The target is a four-helix bundle copper-binding protein from Chloroflexota. Its site is a mostly helical surface where hydrophobic side chains lie among polar and charged ones.

Target sequence: MSQQSSDESMLSNQMADCIQDCLNSHAVCLDTAMSLLQKGHTYADPVRILLDCSELCATNAHFLIRNSPVYGSVLQACAQVCTHCAEVCDEIGENDCANACRASATSCEQMAKLIP

Starting design, a 78-residue minibinder: NKEEEQEEKLIKIWYEIYDLSKEIRRKNPTKERRKLFKEILVKLIKLQQSGDEDFEEKYKKLQKMKKEVKEIVKKLSQ

This is the structural model for those sequences.
């Protein structure tokens, strides 16, 4: 049984999971930020974090799908920002967004473990 | 040059497939849509990372894949 073939399959599957999770977080974070802006008062700090997370998730998904030679750096940043965004979402009661961000953070972390 | 034209063609069709396939995966997708999108992504990722296939083989596979994704998207929009 080839360890190299098994490792390649794990990387491809984890990369696909990470892309999916990050595309979802991109959309959910953006929608959440827009919803908060329309509630008649400003959640300035949460909105900033949500927009940052949304942009970074989209960027990370695109680096991964292109197999960019520098995607490792974006992965690490994306994992950290998604972890923080999930905490922010928990604090303001945005449970669906928090769950999306945690999934992305986990996917980025698992992907980072598979890179040499 | 010819090698650059071929790479541009591969990049272009690859992104066309990726963009089309995102229509399968809407916000907060069902398990079935997640699985379907994942299968497409895995194929795209493996084709991107394949170093031994010539351009004509890759391009034919991508053209076939694009047609398959278009059919899936069409069925899902019904």
């Amino acid at each position: 049984m080839s360890q190299q073939s098994s490792d390649e399959s794990m990387l491809s599957n984890q990369m696909a999971d990470c892309i999916q999770d990050c595309l979802n977080s991109h959309a959910v974070c953006l929608d959440t930020a827009m919803s908060l802006l329309q509630k008649g008062h400003t959640y300035a700090d949460p909105v900033r974090i949500l927009l940052d997370c949304s942009e970074l998730c989209a960027t990370n998904a695109h680096f991964l799908i292109r197999n960019s030679p520098v995607y490792g750096s974006v992965l690490q940043a994306c994992a950290q920002v998604c972890t923080h965004c999930a905490e922010v979402c928990d604090e303001i009661g945005e449970n669906d967004c928090a769950n999306a961000c945690r999934a992305s953070a986990t996917s980025c972390e698992q992907m980072a473990k598979l890179i040499p | 040059n010819k090698e650059e034209e071929q790479e541009e063609k591969l990049i272009k069709i690859w992104y066309e497939i990726y963009d089309l396939s995102k229509e399968i995966r809407r916000k907060n997708p069902t398990k079935e849509r997640r699985k379907l999108f994942k299968e497409i992504l895995v194929k795209l990722i493996k084709l991107q990372q394949s170093g031994d296939e010539d351009f004509e083989e890759k391009y034919k596979k991508l053209q076939k894949m694009k047609k398959e994704v278009k059919e899936i998207v069409k069925k899902l929009s019904q």

Each trial alters the working design, meaning the best binder so far. All structures and effects on binding come from computation, not experiment.

## Trial 1: positions 27 and 49

What consequence does changing binder Lys27 to Asn and Gln49 to Tyr have for binding?

Result: Predicted binding weakens, so both changes are dropped. Lys27, in a loop, originally forms a salt bridge with target Asp31, while Gln49 in helix 2 grazes target Ser12, Met15 and Asn67. The variant cannot be placed reliably, and neither change can be blamed alone.

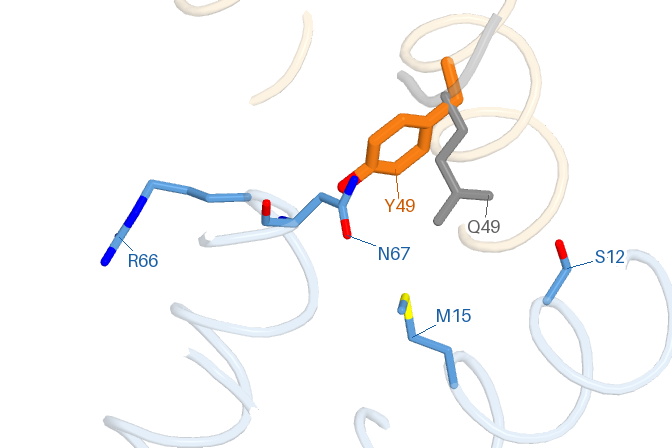
Gln49 to Tyr is overlaid on the earlier pose, with the old side chain gray, the new one orange, and target Ser12, Met15, Arg66 and Asn67 blue. Only one of the repeated predictions is pictured each time, with dashes for its possible hydrogen bonds; the text counts only contacts that most of the models share.

## Trial 2: positions 15 and 46

Is Tyr15 to Arg with Lys46 to Phe neutral for binding?

Result: No, it is predicted to be detrimental. Tyr15 in helix 1 hydrogen-bonds to target Arg66, and Lys46 in helix 2 rests against target Ser12. A new arginine might repel Arg66, but the variant yields no dependable pose to check. The working design stays.

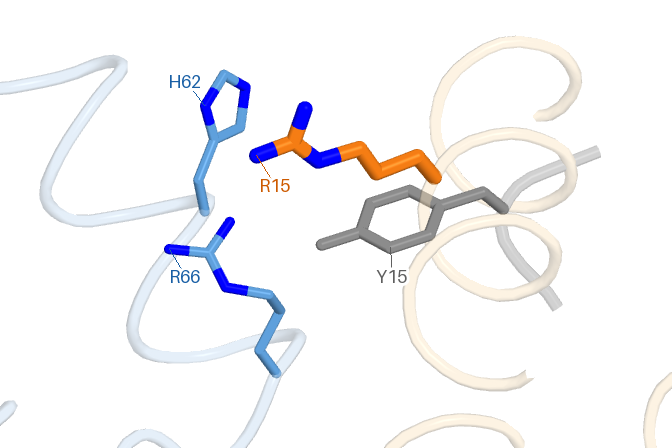
Tyr15 to Arg is shown with target His62 and Arg66.

## Trial 3: positions 38 and 46

Does the variant with Lys38 to His and Lys46 to Tyr outperform the working design?

Result: No, it underperforms in the prediction and is set aside. Lys38 in helix 2 forms a salt bridge with target Asp17, which a mostly uncharged histidine would struggle to keep. However, the new pose is uncertain, and Tyr46 could equally be responsible.

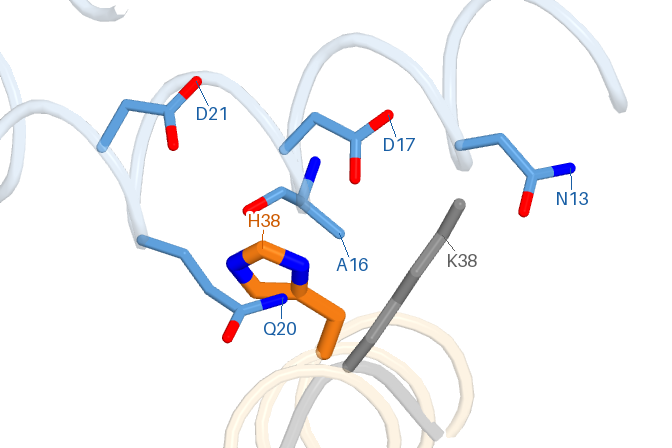
Lys38 to His is overlaid on the earlier pose near target Asn13 and Asp17.

## Trial 4: positions 37 and 49

Can Phe37 to Leu with Gln49 to Arg be regarded as beneficial?

Result: No, the computed effect is inconsequential, and neither is kept. In helix 2, the smaller Leu37 still meets target Gln20 but no longer Leu23. Arg49 gains a hydrogen bond to target Asn67, while binder Gln48 loses its packing there. Gains and losses may cancel.

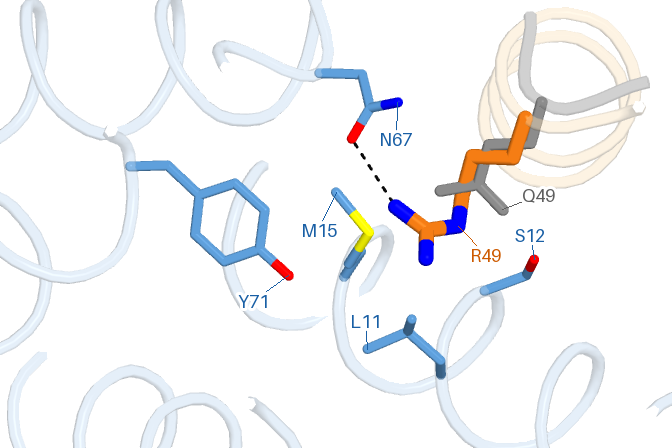
Gln49 to Arg is shown with target Ser12, Met15 and Asn67.

## Trial 5: position 41

Is Leu41 to Asn a gain or a loss for binding?

Result: Seemingly a loss, as modelled, so leucine stays. From helix 2 it packs against target Ala16 and Ile19. Short, polar asparagine probably suits this hydrophobic patch poorly, though no trustworthy pose emerges.

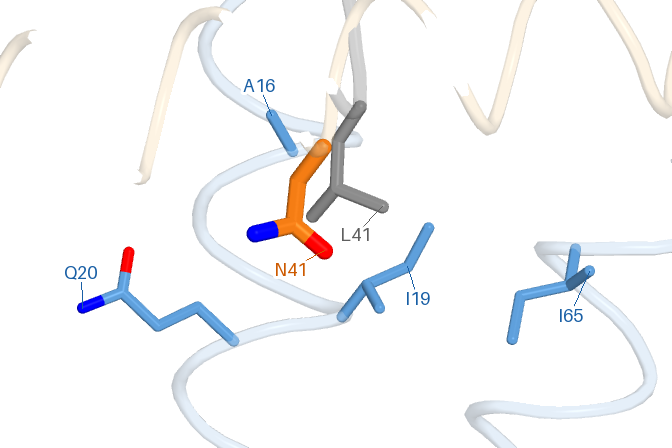
Leu41 to Asn is shown with target Ala16 and Ile19.

## Trial 6: position 41 again

What does Leu41 to Lys do to binding?

Result: Predicted binding is about unchanged, and the change is not adopted. The binder shifts, and Lys41 forms a salt bridge with target Asp17. Binder Ile11 gains target His62 and Ile65, while binder Tyr15 loses target Arg66. Lysine's reach and charge seem to allow an alternative arrangement.

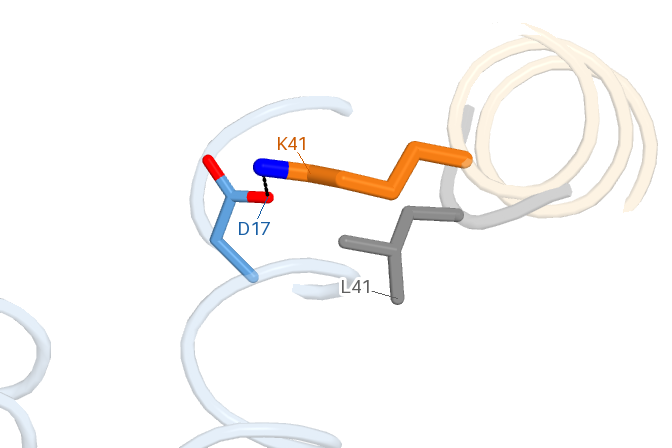
Leu41 to Lys is shown beside target Asp17, with the old binder overlaid on the new pose.

## Trial 7: position 18

Is Tyr18 to Val a neutral change?

Result: Yes, it is predicted to be roughly neutral, and the working design stays. Tyr18 in helix 1 lies against target Leu23, His62 and Ile65, whereas valine reaches only Ile65. The ring's extra contacts apparently bring little net benefit.

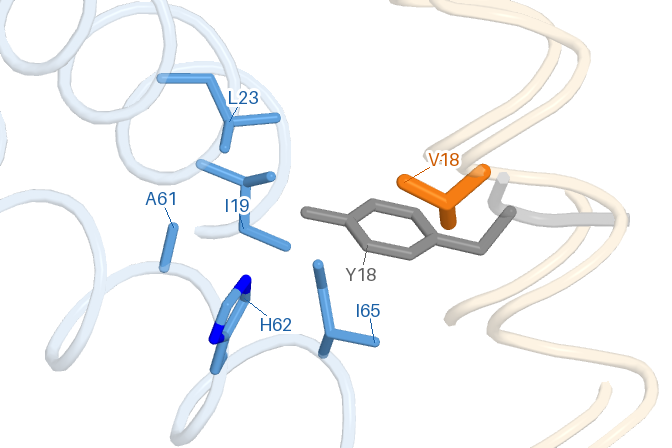
Tyr18 to Val is shown with target Leu23, His62 and Ile65.

## Trial 8: positions 28 and 46

Does the variant with Asn28 to Pro and Lys46 to Trp outperform the working design?

Result: No, it is computed to underperform and is discarded. Loop residue Asn28 hydrogen-bonds to target Asn24 through both backbone and side chain. Proline has no hydrogen-bond donor, and tryptophan adds bulk near target Ser12. Either could matter, and the variant's placement is unresolved.

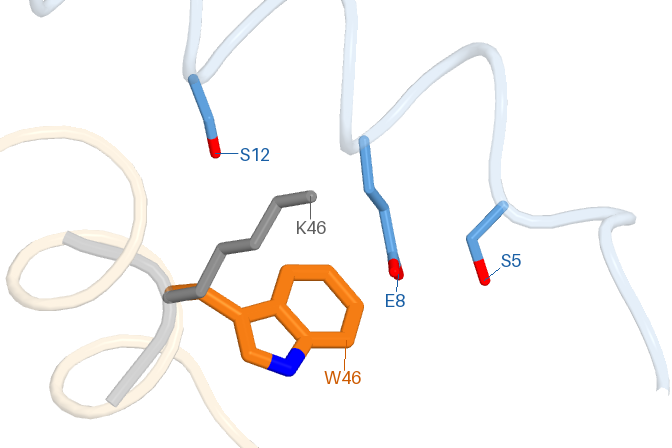
Lys46 to Trp is shown with target Ser5, Glu8 and Ser12.

## Trial 9: positions 27 and 36

Can Lys27 to Asp with Leu36 to Ile be considered beneficial?

Result: No, it makes little predicted difference and is not kept. Position 27 gives up its contacts with target Ala27, Val28 and Asp31, suggesting that even its salt bridge is dispensable. Position 36 in helix 2 makes no lasting target contact either way.

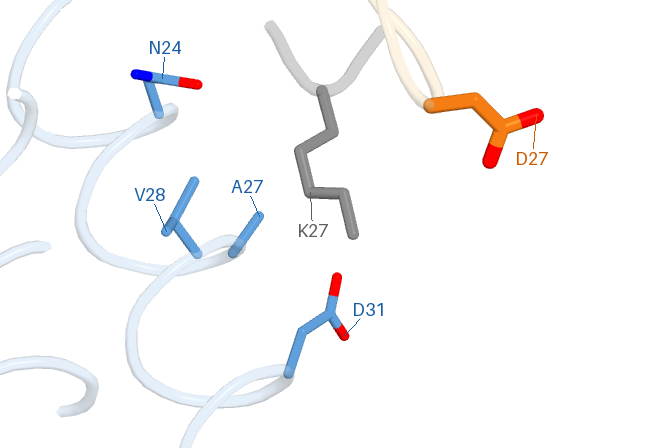
Lys27 to Asp is shown with target Ala27, Val28 and Asp31.

## Trial 10: position 25

Would you call Arg25 to Tyr a gain or a loss?

Result: A predicted loss, so the starting design remains. Arg25 in helix 1 hydrogen-bonds to the backbone and side chain of target Gln20. The variant finds no convincing pose, perhaps because a rigid ring fits badly here.

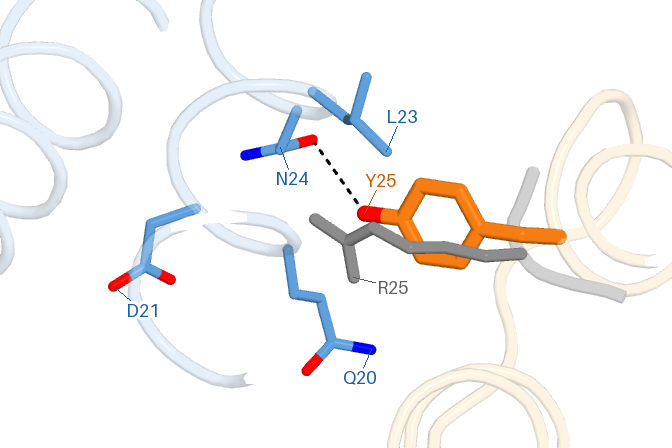
Arg25 to Tyr is shown with target Gln20 and Asn24.

## Trial 11: positions 18 and 37

What consequence does Tyr18 to Met with Phe37 to Gln have for binding?

Result: Predicted binding strengthens, and both changes enter the working design. Flexible, hydrophobic Met18 keeps target Leu23 and Ile65 and trades His62 for Ile19 and Ala61. Gln37 adds a hydrogen bond to target Gln20, which phenylalanine's ring cannot offer. Binder Tyr15 also settles against target His62 and Ile65. Either change, or both, may supply the gain.

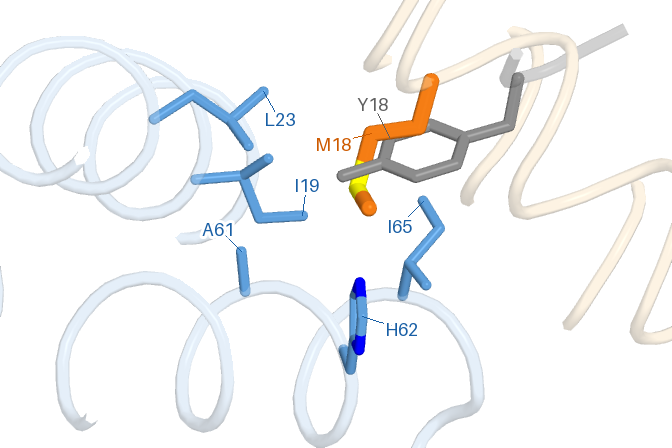
Tyr18 to Met is shown with target Ile19, Leu23, Ala61 and Ile65.

## Trial 12: position 25 again

Is Arg25 to Asn neutral as far as binding goes?

Result: No, it is predicted to be beneficial and is carried forward. By now Arg25 only brushes target Gln20 and Asn24, and asparagine holds no stable contact. Binder Arg34 also loses a salt bridge to target Asp17 and a hydrogen bond to Gln20. The contacts do not explain this gain.

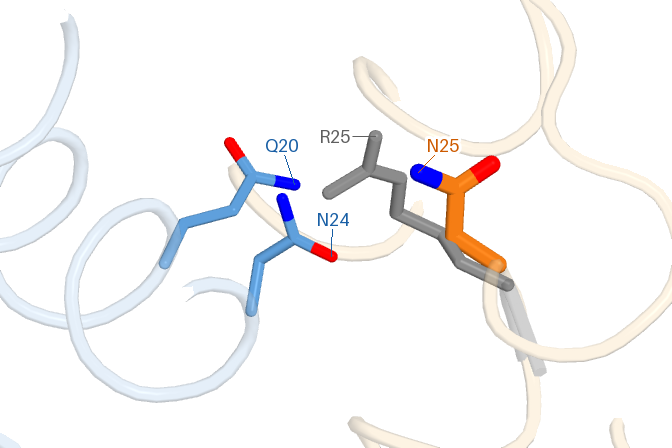
Arg25 to Asn is shown with target Gln20 and Asn24.

## Trial 13: positions 25 and 34

Does the variant with Asn25 to Thr and Arg34 to Lys outperform the working design?

Result: Yes, it does in the prediction, and both changes are kept. Position 25 still lacks a persistent target contact. Lys34 in helix 2 retains arginine's backbone hydrogen bond to target Gln20. The contacts reveal neither the cause nor which change matters.

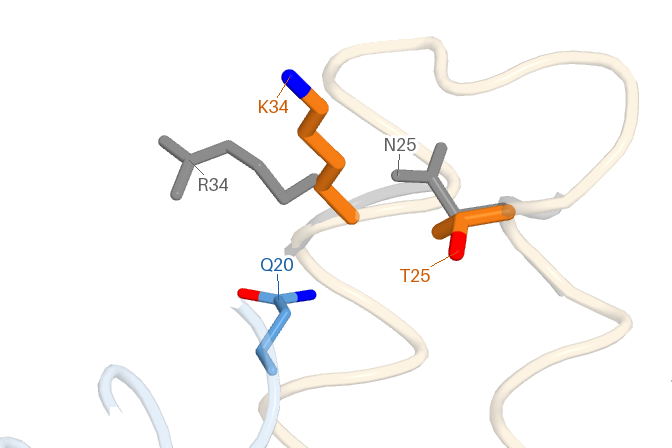
Arg34 to Lys and Asn25 to Thr are shown with target Gln20.

## Trial 14: position 49

Can Gln49 to Tyr on its own be regarded as beneficial?

Result: No, it is computed to be strongly detrimental, so glutamine stays. Gln49 only skims target Ser12, Met15 and Asn67, yet tyrosine leaves the binder without a reliable pose. Since flexible arginine is tolerated in trial 4, the rigid ring may be the problem, here and possibly in trial 1.

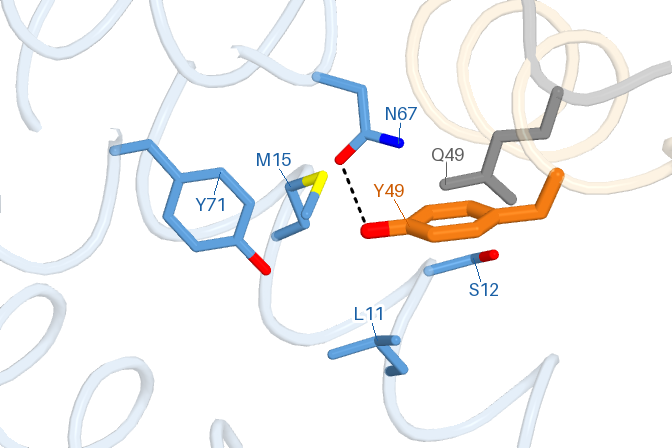
Gln49 to Tyr is shown with target Ser12, Met15 and Asn67.

## Trial 15: position 48

Is Gln48 to Met a gain or a loss, in your view?

Result: Seemingly a large loss, as modelled, and it is dropped. Gln48 in helix 2 lies against target Ile65 and Arg66, while methionine meets Arg66 and Asn67. Binder Met18, Lys38 and Leu41 lose their packing with target Ile19, Asp17 and Ala16, respectively, suggesting a disturbance across the interface.

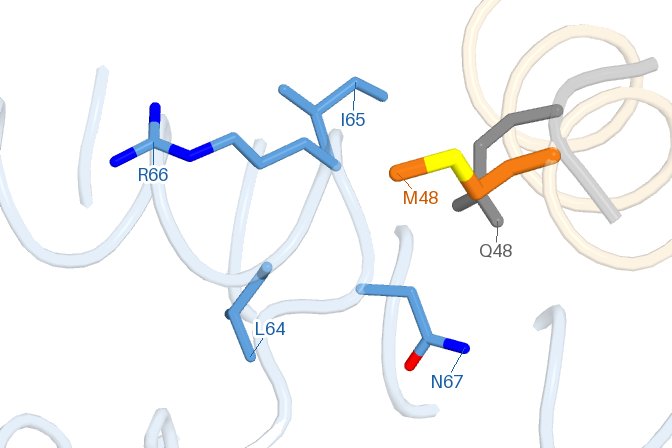
Gln48 to Met is shown with target Ile65, Arg66 and Asn67.

## Trial 16: position 14

What does Trp14 to Ala do to binding?

Result: Predicted binding becomes much stronger, and the change is kept. Trp14 in helix 1 leans on target Arg66, whereas alanine scarcely reaches target Ile65. Binder Ile11 now packs against Arg66, and binder Gln49 against target Asn67. Removing the bulky ring may let both helices seat better.

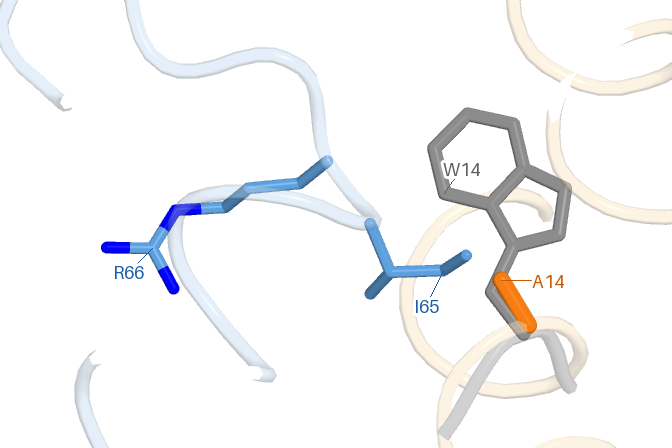
Trp14 to Ala is shown with target Ile65 and Arg66.

## What this target wants

The best design carries Trp14 to Ala, Tyr18 to Met, Arg25 to Thr, Arg34 to Lys and Phe37 to Gln. It is predicted to bind far better than the start, with a confidently modelled interface.

Final sequence: NKEEEQEEKLIKIAYEIMDLSKEITRKNPTKERKKLQKEILVKLIKLQQSGDEDFEEKYKKLQKMKKEVKEIVKKLSQ

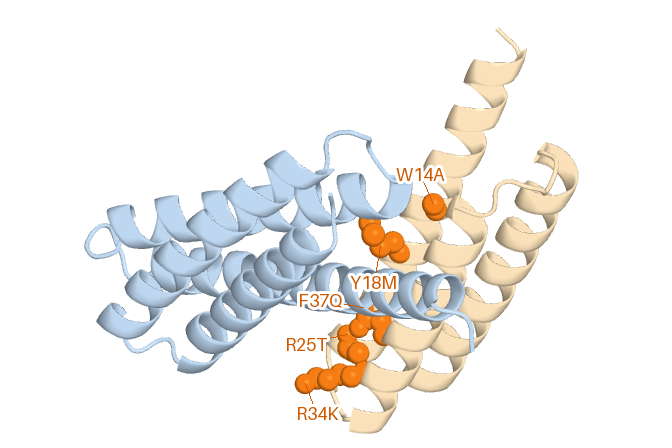
The final complex shows the target in pale blue and the binder in pale orange, with side chains that differ from the start as orange spheres.

The predictions favor a hydrophobic center, where binder Met18, Leu41, Leu44 and Ile45 together cover target Met15, Ala16, Ile19, Leu23, Ala61 and Ile65. Around it they favor matched polar partners: binder Tyr15 with target Arg66, binder Gln37 and the Lys34 backbone with target Gln20, and positively charged binder Lys38 with target Asp17.

They also favor small side chains at binder positions 14 and 25, even though larger ones touch the target. They disfavor tyrosine at 25 or 49, asparagine at 41 and methionine at 48. Aromatic residues at 46 are suspect too, although each is tried only alongside another change.